# Shaping a minibinder against a bacterial nucleotidyl transferase domain

A phenylalanine on one of the target's helices is the landmark of this site, with a tyrosine beside it and loops and charged strand residues nearby. The target is a bacterial polymerase nucleotidyl transferase domain-containing protein, possibly a single domain of it, and the binder is an 86-residue helical minibinder.

Target sequence: MTGFDITRKCKESLVDYYGSRFRGLILYGSAARDQADAGSDIDLLVLLNKPFDYFQELRRIIDLLYPIQLESDQLISAKPAAFDDFEQSAIQLYRNAKREGLAL

Starting binder: MKELEALKKLKKASEEMIEKLEKGELSLAEYMEKIRELIEEPLPVHFKVALKDMLRDAPNDGPPGHILLLNEAVSSAKNEIKELEQ

Predicted starting complex, target first:
Amino acid sequence: MTGFDITRKCKESLVDYYGSRFRGLILYGSAARDQADAGSDIDLLVLLNKPFDYFQELRRIIDLLYPIQLESDQLISAKPAAFDDFEQSAIQLYRNAKREGLAL
Amino acid sequence: MKELEALKKLKKASEEMIEKLEKGELSLAEYMEKIRELIEEPLPVHFKVALKDMLRDAPNDGPPGHILLLNEAVSSAKNEIKELEQ
């Protein structure tokens, strides 16, 4: 399954689960910079409205995407980010993802 | 219970690191070494995943990012401890 097919399925599952809480999905890291190889992770930021408990939400995302992970040769590394923190570039990761990432 | 003690250790270590980072008293190397130690604790899997991500991203996050994620670790550990102690 291609990286494009994988990210499309991830977005569909996230949209279905989160509904209006879902604010976007950002591909970042080497795949966004067109520097990925066959072993590269698929790095995703799942933009969500607050409130959420970060580590519990991470568990939910892992569980939600697990069936898609089983179809992927690449590790899917998805983590939640509060939409407002992302928009305000609260940390360097978000600033870099805003600059270099791909909104999916 | 081993997970409970590991979560308490994570929470305490995270609180200590936040204090040191706010004082400018924790280097990147010290932060990363402490995270490596915490990954070896018998934590629930989603905590280990989060800590591994924190370790990988640490050179790029800088102290504000370290503090943000450590505060999330404290909050999440507190919630999980509460669940386990019921």

All structures and binding outcomes here are computed, and only experiments could confirm them. Each step mutates the current lead, meaning the best design so far, and is compared with it.

## Step 1: L69A

What follows from trimming Leu69, on binder helix 4, to alanine? Predicted affinity falls, and the starting design remains the lead. The leucine rests against target Tyr54, whereas the alanine variant cannot be placed reliably. A methyl group is probably too short to reach the ring.

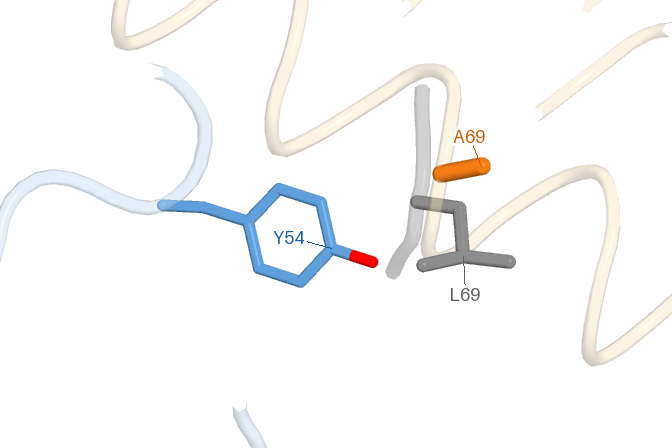
L69A beside target Tyr54, with the old side chain in gray, the new one in orange and the target's residues in blue. Only one of the repeated predictions is pictured each time, with dashes for its possible hydrogen bonds; only those that persist from model to model count as bonds in the text.

## Step 2: D61E

Does one extra methylene matter at binder loop position 61? Predicted affinity rises, and D61E is carried forward. Aspartate only grazes target Ile91, Gln92 and Leu93. Glutamate lies against Ile91 and Gln92 and hydrogen-bonds to the backbone of Gln92 and Leu93, presumably thanks to its longer reach. Elsewhere, binder Asp53 gains a salt bridge to target Lys79, and binder Asn79 a hydrogen bond to target Asp53.

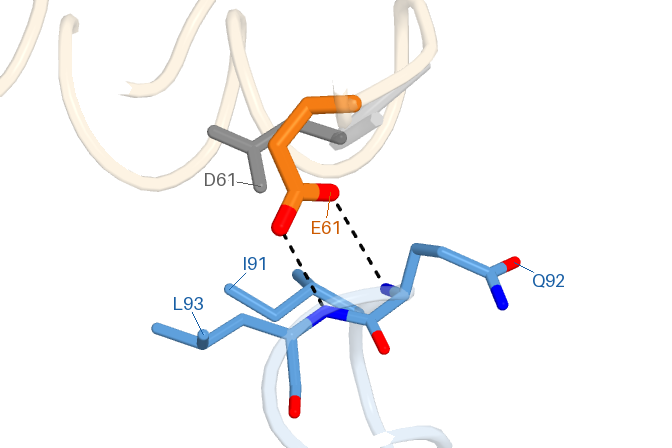
D61E with target Ile91, Gln92 and Leu93.

## Step 3: A73V

How does valine fare in place of Ala73 on binder helix 4? By the model, this variant is far less likely to bind, and it is dropped. Alanine sits against target Phe55, and with valine no dependable complex emerges. The space beside the ring seems too tight for a branched side chain.

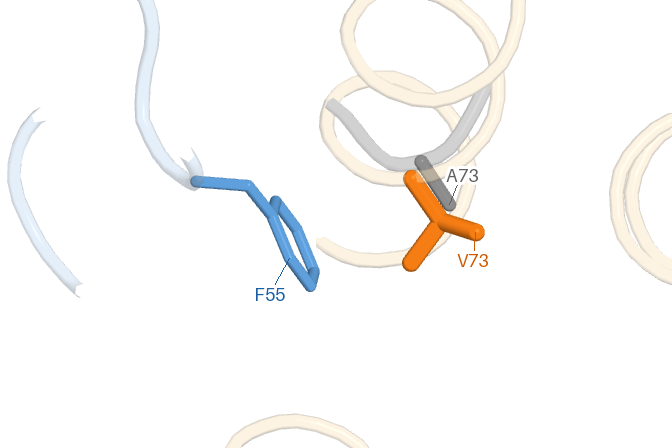
A73V with target Phe55.

## Step 4: E72Q

What if Glu72, on binder helix 4, loses its charge? Predicted affinity is about unchanged, so glutamate stays. Both side chains lean on target Tyr54, suggesting that this contact does not need a negative charge.

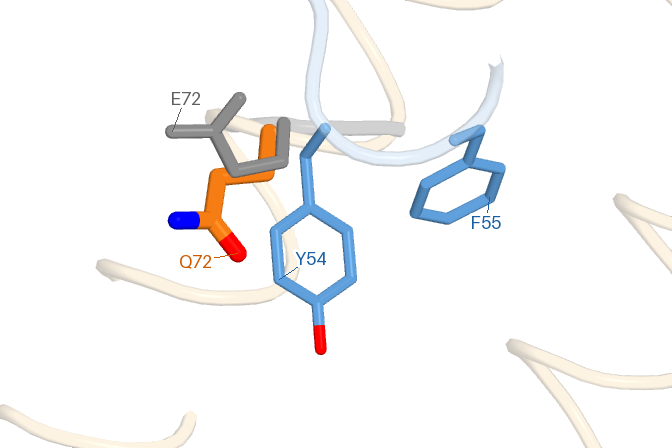
E72Q with target Tyr54 and Phe55.

## Step 5: F47L

How does leucine compare with Phe47 on binder helix 3? The mutation is predicted to diminish binding sharply and is set aside. Phe47 meets target Phe55, while the leucine variant has no well-defined binding mode. Hydrophobicity alone apparently cannot replace a broad aromatic ring.

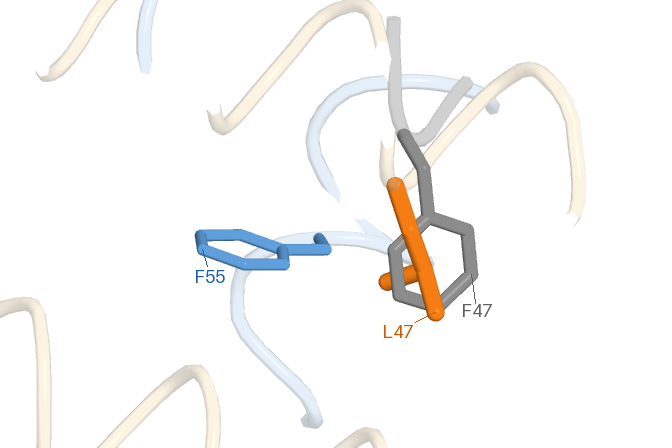
F47L with target Phe55.

## Step 6: R56H

What does histidine do in place of Arg56 on binder helix 3? Predicted affinity holds roughly steady, and the current lead stands. Arginine hydrogen-bonds to target Ser77 but brings its positive charge near target Lys79. Histidine makes no lasting contact, and binder Asp53 loses its salt bridge to that lysine. Relief from repulsion may offset the lost bonds.

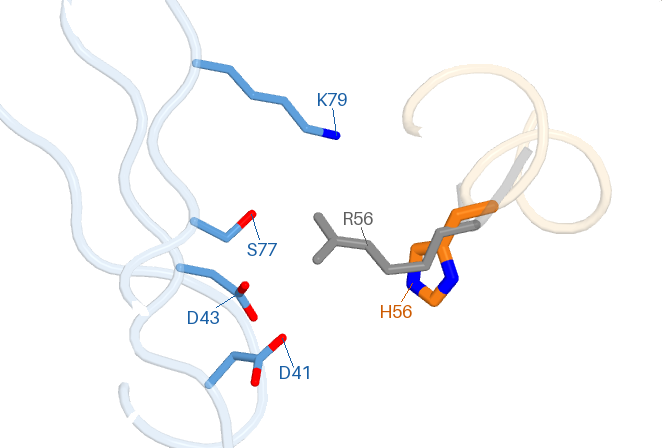
R56H with target Asp41, Asp43, Ser77 and Lys79.

## Step 7: G65I

What happens when Gly65, on binder helix 4, becomes isoleucine? Predicted affinity falls steeply, so glycine stays. Glycine just brushes target Ile91, and the variant's position on the target is uncertain. The added bulk may collide with the target loop or disturb the binder's own backbone.

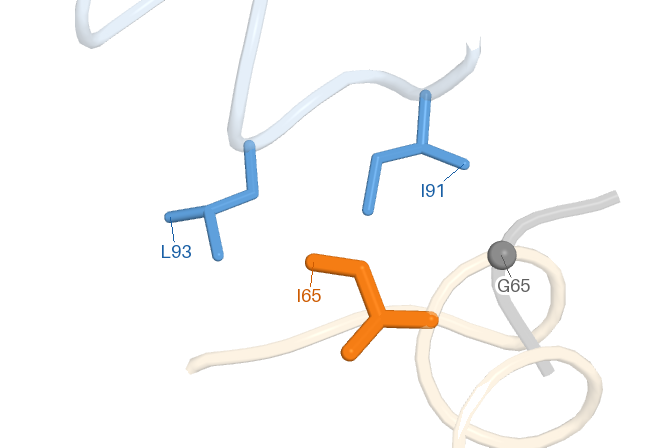
G65I with target Ile91 and Leu93.

## Step 8: F47Y

Does adding a hydroxyl to binder Phe47 make a difference? It is predicted to boost binding, and F47Y joins the current lead. Tyrosine preserves the aromatic contact with target Phe55, while binder Asn79 loses its hydrogen bond to target Asp53. These contacts do not explain the gain.

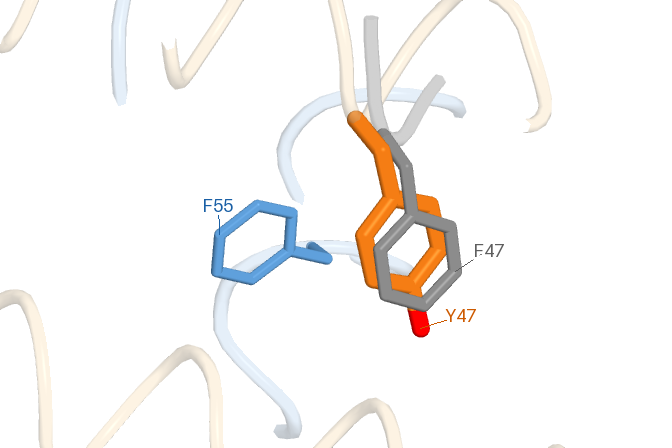
F47Y with target Phe55.

## Step 9: L68F

How does phenylalanine compare with Leu68 on binder helix 4? Predicted affinity increases, and the mutation is kept. Leucine touches target Ile91, while the ring also reaches target Asp85 and Ala90. This wider coverage plausibly outweighs the accompanying loss of contact between binder Leu69 and target Tyr54.

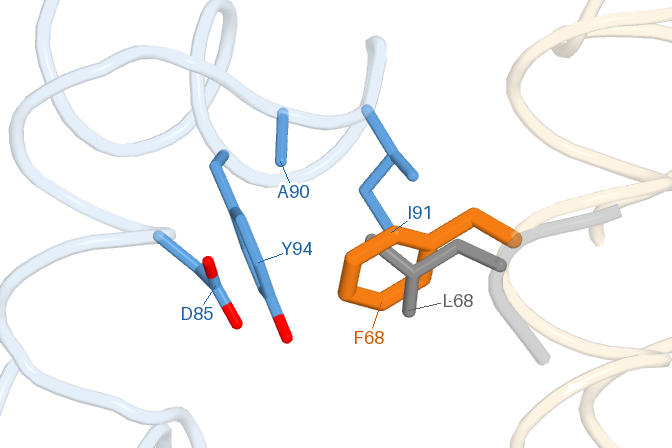
L68F with target Asp85, Ala90, Ile91 and Tyr94.

## Step 10: G65V

What about valine in place of binder Gly65? Predicted affinity decreases greatly, and the current lead is retained. Where glycine skims target Ile91, valine yields no trustworthy arrangement of the two proteins. Together with the isoleucine result, this suggests little tolerance for branched bulk here.

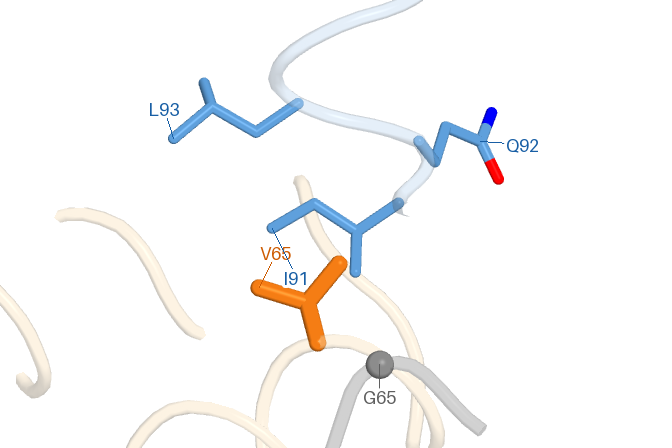
G65V with target Ile91, Gln92 and Leu93.

## Step 11: S76F

What follows when Ser76, on binder helix 4, becomes phenylalanine? The model rates the variant much less likely to bind, so serine stays. Serine nestles against target Phe55 and hydrogen-bonds to its backbone and to target Asp53. The variant cannot be positioned with confidence, probably because the ring both removes those bonds and crowds the site.

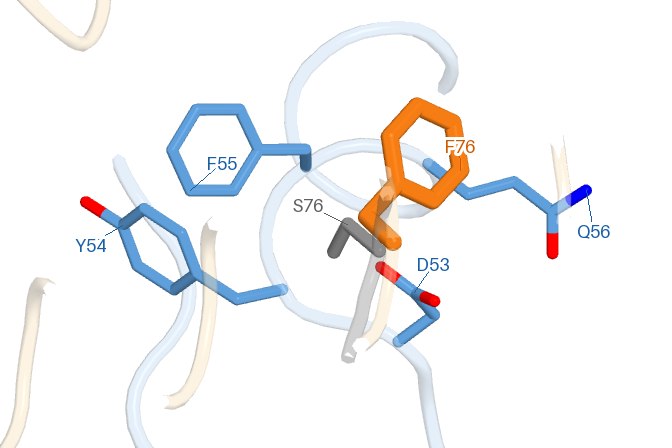
S76F with target Asp53, Tyr54, Phe55 and Gln56.

## Step 12: E72H

How does histidine fare in place of binder Glu72? Predicted affinity rises, making this the current lead. Histidine lies against target Tyr54 as glutamate does, and binder Phe68 now also meets target Tyr94. Since neutral glutamine makes little difference, the benefit more plausibly comes from the ring's shape than from removing the charge.

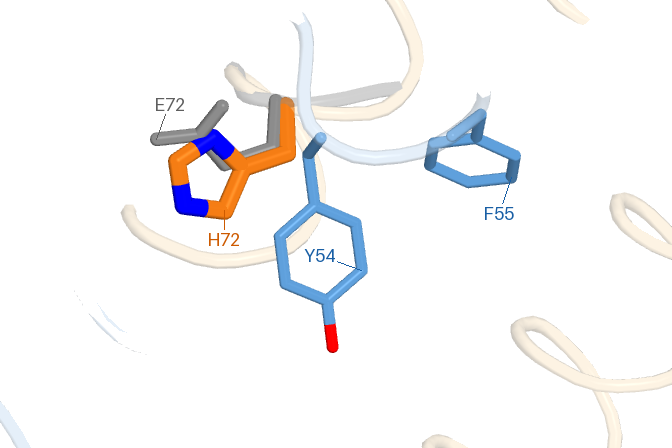
E72H with target Tyr54 and Phe55.

## Step 13: E83S

What does serine do in place of Glu83, near the end of binder helix 4? Predicted affinity hardly moves, and the mutation is not kept. Neither residue engages the target consistently, which probably accounts for the indifference.

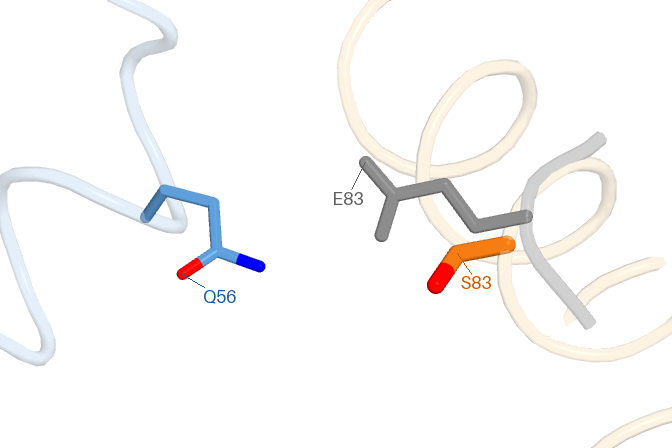
E83S with target Gln56.

## Step 14: Y47F/H72E

What if binder positions 47 and 72 both return to their starting residues? The pair is predicted to diminish binding, so Tyr47 and His72 remain. Position 47 still contacts target Phe55 and position 72 still contacts target Tyr54, but binder Phe68 parts from target Tyr94. That mirrors step 12, although this comparison alone cannot divide the loss between the mutations.

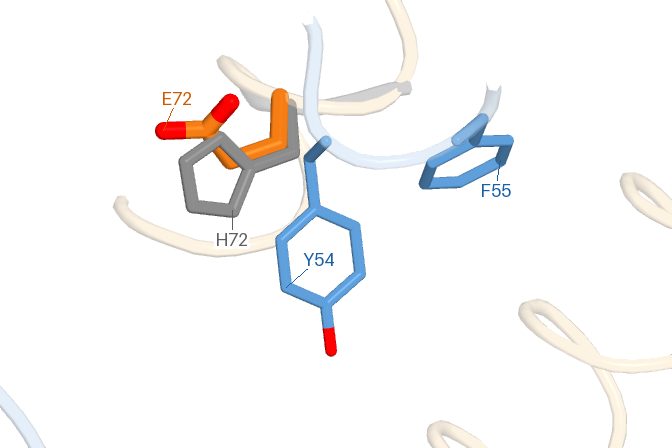
H72E with target Tyr54 and Phe55.

## Step 15: Y47G/E61W

How does the binder respond to glycine at helix position 47 and tryptophan at loop position 61? Predicted affinity falls a long way, and both are discarded. No reliable complex is modelled. Glycine removes the ring that meets target Phe55, and tryptophan removes the carboxylate suited to the backbone of target Gln92 and Leu93. Either or both could be responsible.

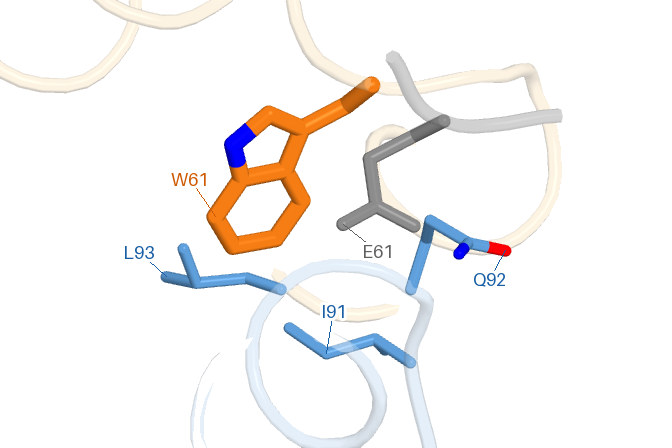
E61W with target Ile91, Gln92 and Leu93.

## Step 16: A50M/E61L

What comes of methionine at position 50 of binder helix 3, together with leucine at 61? By the model, binding becomes far less likely, and the current lead stands. The variant finds no convincing placement. Methionine may overfill the space where binder Ala50 meets target Phe55, and leucine's side chain cannot reproduce glutamate's hydrogen bonds to the target backbone. Their effects cannot be separated here.

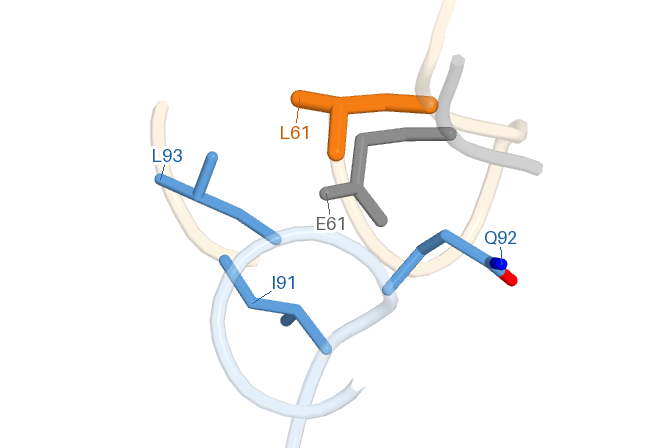
E61L with target Ile91, Gln92 and Leu93.

## Step 17: Y47F

What if binder Tyr47 alone reverts to phenylalanine? Predicted affinity stays about level, and tyrosine is retained. Either ring rests on target Phe55. This points to H72E as the likelier cause of the loss in step 14, and suggests that the hydroxyl's advantage in step 8 is marginal or depends on context.

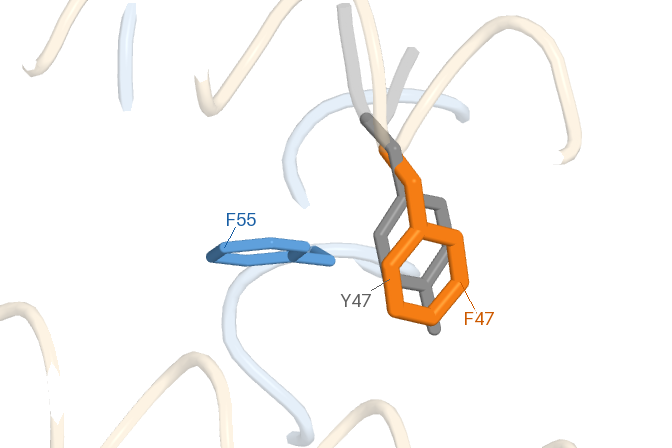
Y47F with target Phe55.

## Step 18: H46Q

How does glutamine compare with His46 on binder helix 3? The model finds the two about equally likely to bind, so histidine stays. Both contact target Phe55 and Arg59, and glutamine also touches target Leu58 and hydrogen-bonds to Arg59. Extra contacts need not bring a gain, perhaps because polar groups must give up water to form them.

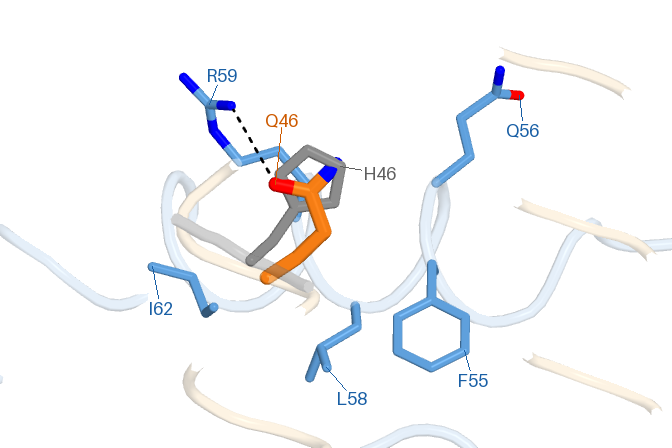
H46Q with target Phe55, Gln56, Leu58, Arg59 and Ile62.

## Step 19: D53F/L69M

What happens with phenylalanine at position 53 of binder helix 3 and methionine at position 69 of helix 4? Predicted affinity increases, and both are adopted. Beforehand, binder Asp53 only skirts target Ser77 and Lys79, and binder Leu69 scarcely reaches target Ile91. Now Phe53 lies against target Lys79, Met69 meets target Tyr54, and binder His72 gains contact with target Phe52. The ring may suit lysine's hydrocarbon stem, and flexible methionine may reach where leucine no longer does, but neither can be credited alone.

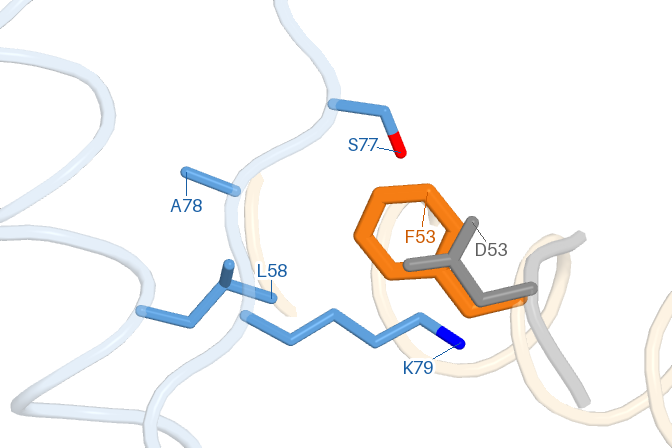
D53F with target Leu58, Ser77, Ala78 and Lys79.

## The resulting design: F47Y/D53F/D61E/L68F/L69M/E72H

The design from step 19 is the best overall. Its predicted affinity is far above that of the start, and its interface is modelled with confidence.

Final binder: MKELEALKKLKKASEEMIEKLEKGELSLAEYMEKIRELIEEPLPVHYKVALKFMLRDAPNEGPPGHIFMLNHAVSSAKNEIKELEQ

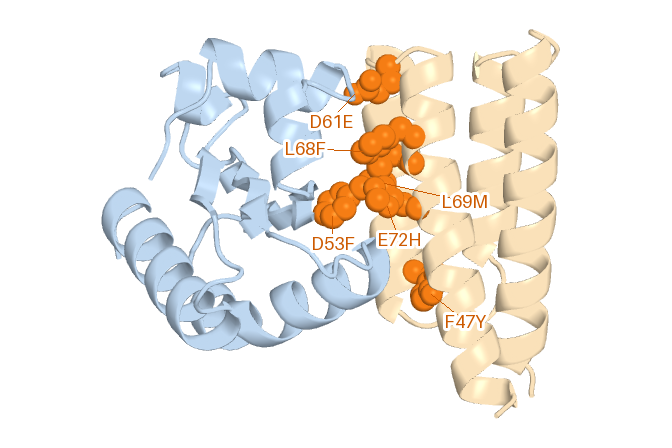
The whole final complex, with the target in pale blue, the binder in pale orange and the side chains that differ from the start as orange spheres.

## What this target wants from a binder

The predictions favor a close fit around target Phe55. On the binder, that means tyrosine or phenylalanine at 47, alanine at 73 and a small hydrogen-bonding serine at 76. Alanine also appears suitable at 50, though it is changed only within a pair.

Along target Ala90 to Tyr94, they favor glutamate at binder position 61 to reach the backbone, phenylalanine at 68 for broad packing, and glycine at 65. Beside target Tyr54, they favor histidine at binder position 72 and a sizeable hydrophobic residue at 69, with methionine supported only jointly with binder Phe53. That ring meets target Lys79, which also forms a salt bridge with the untested binder Asp57.

Binder positions 46, 56 and 83 tolerate the substitutions tried. The predictions argue against leucine at 47, alanine at 69, branched side chains at 65 or 73, a large ring at 76, and the paired mutations that replace Glu61 with a hydrophobic residue.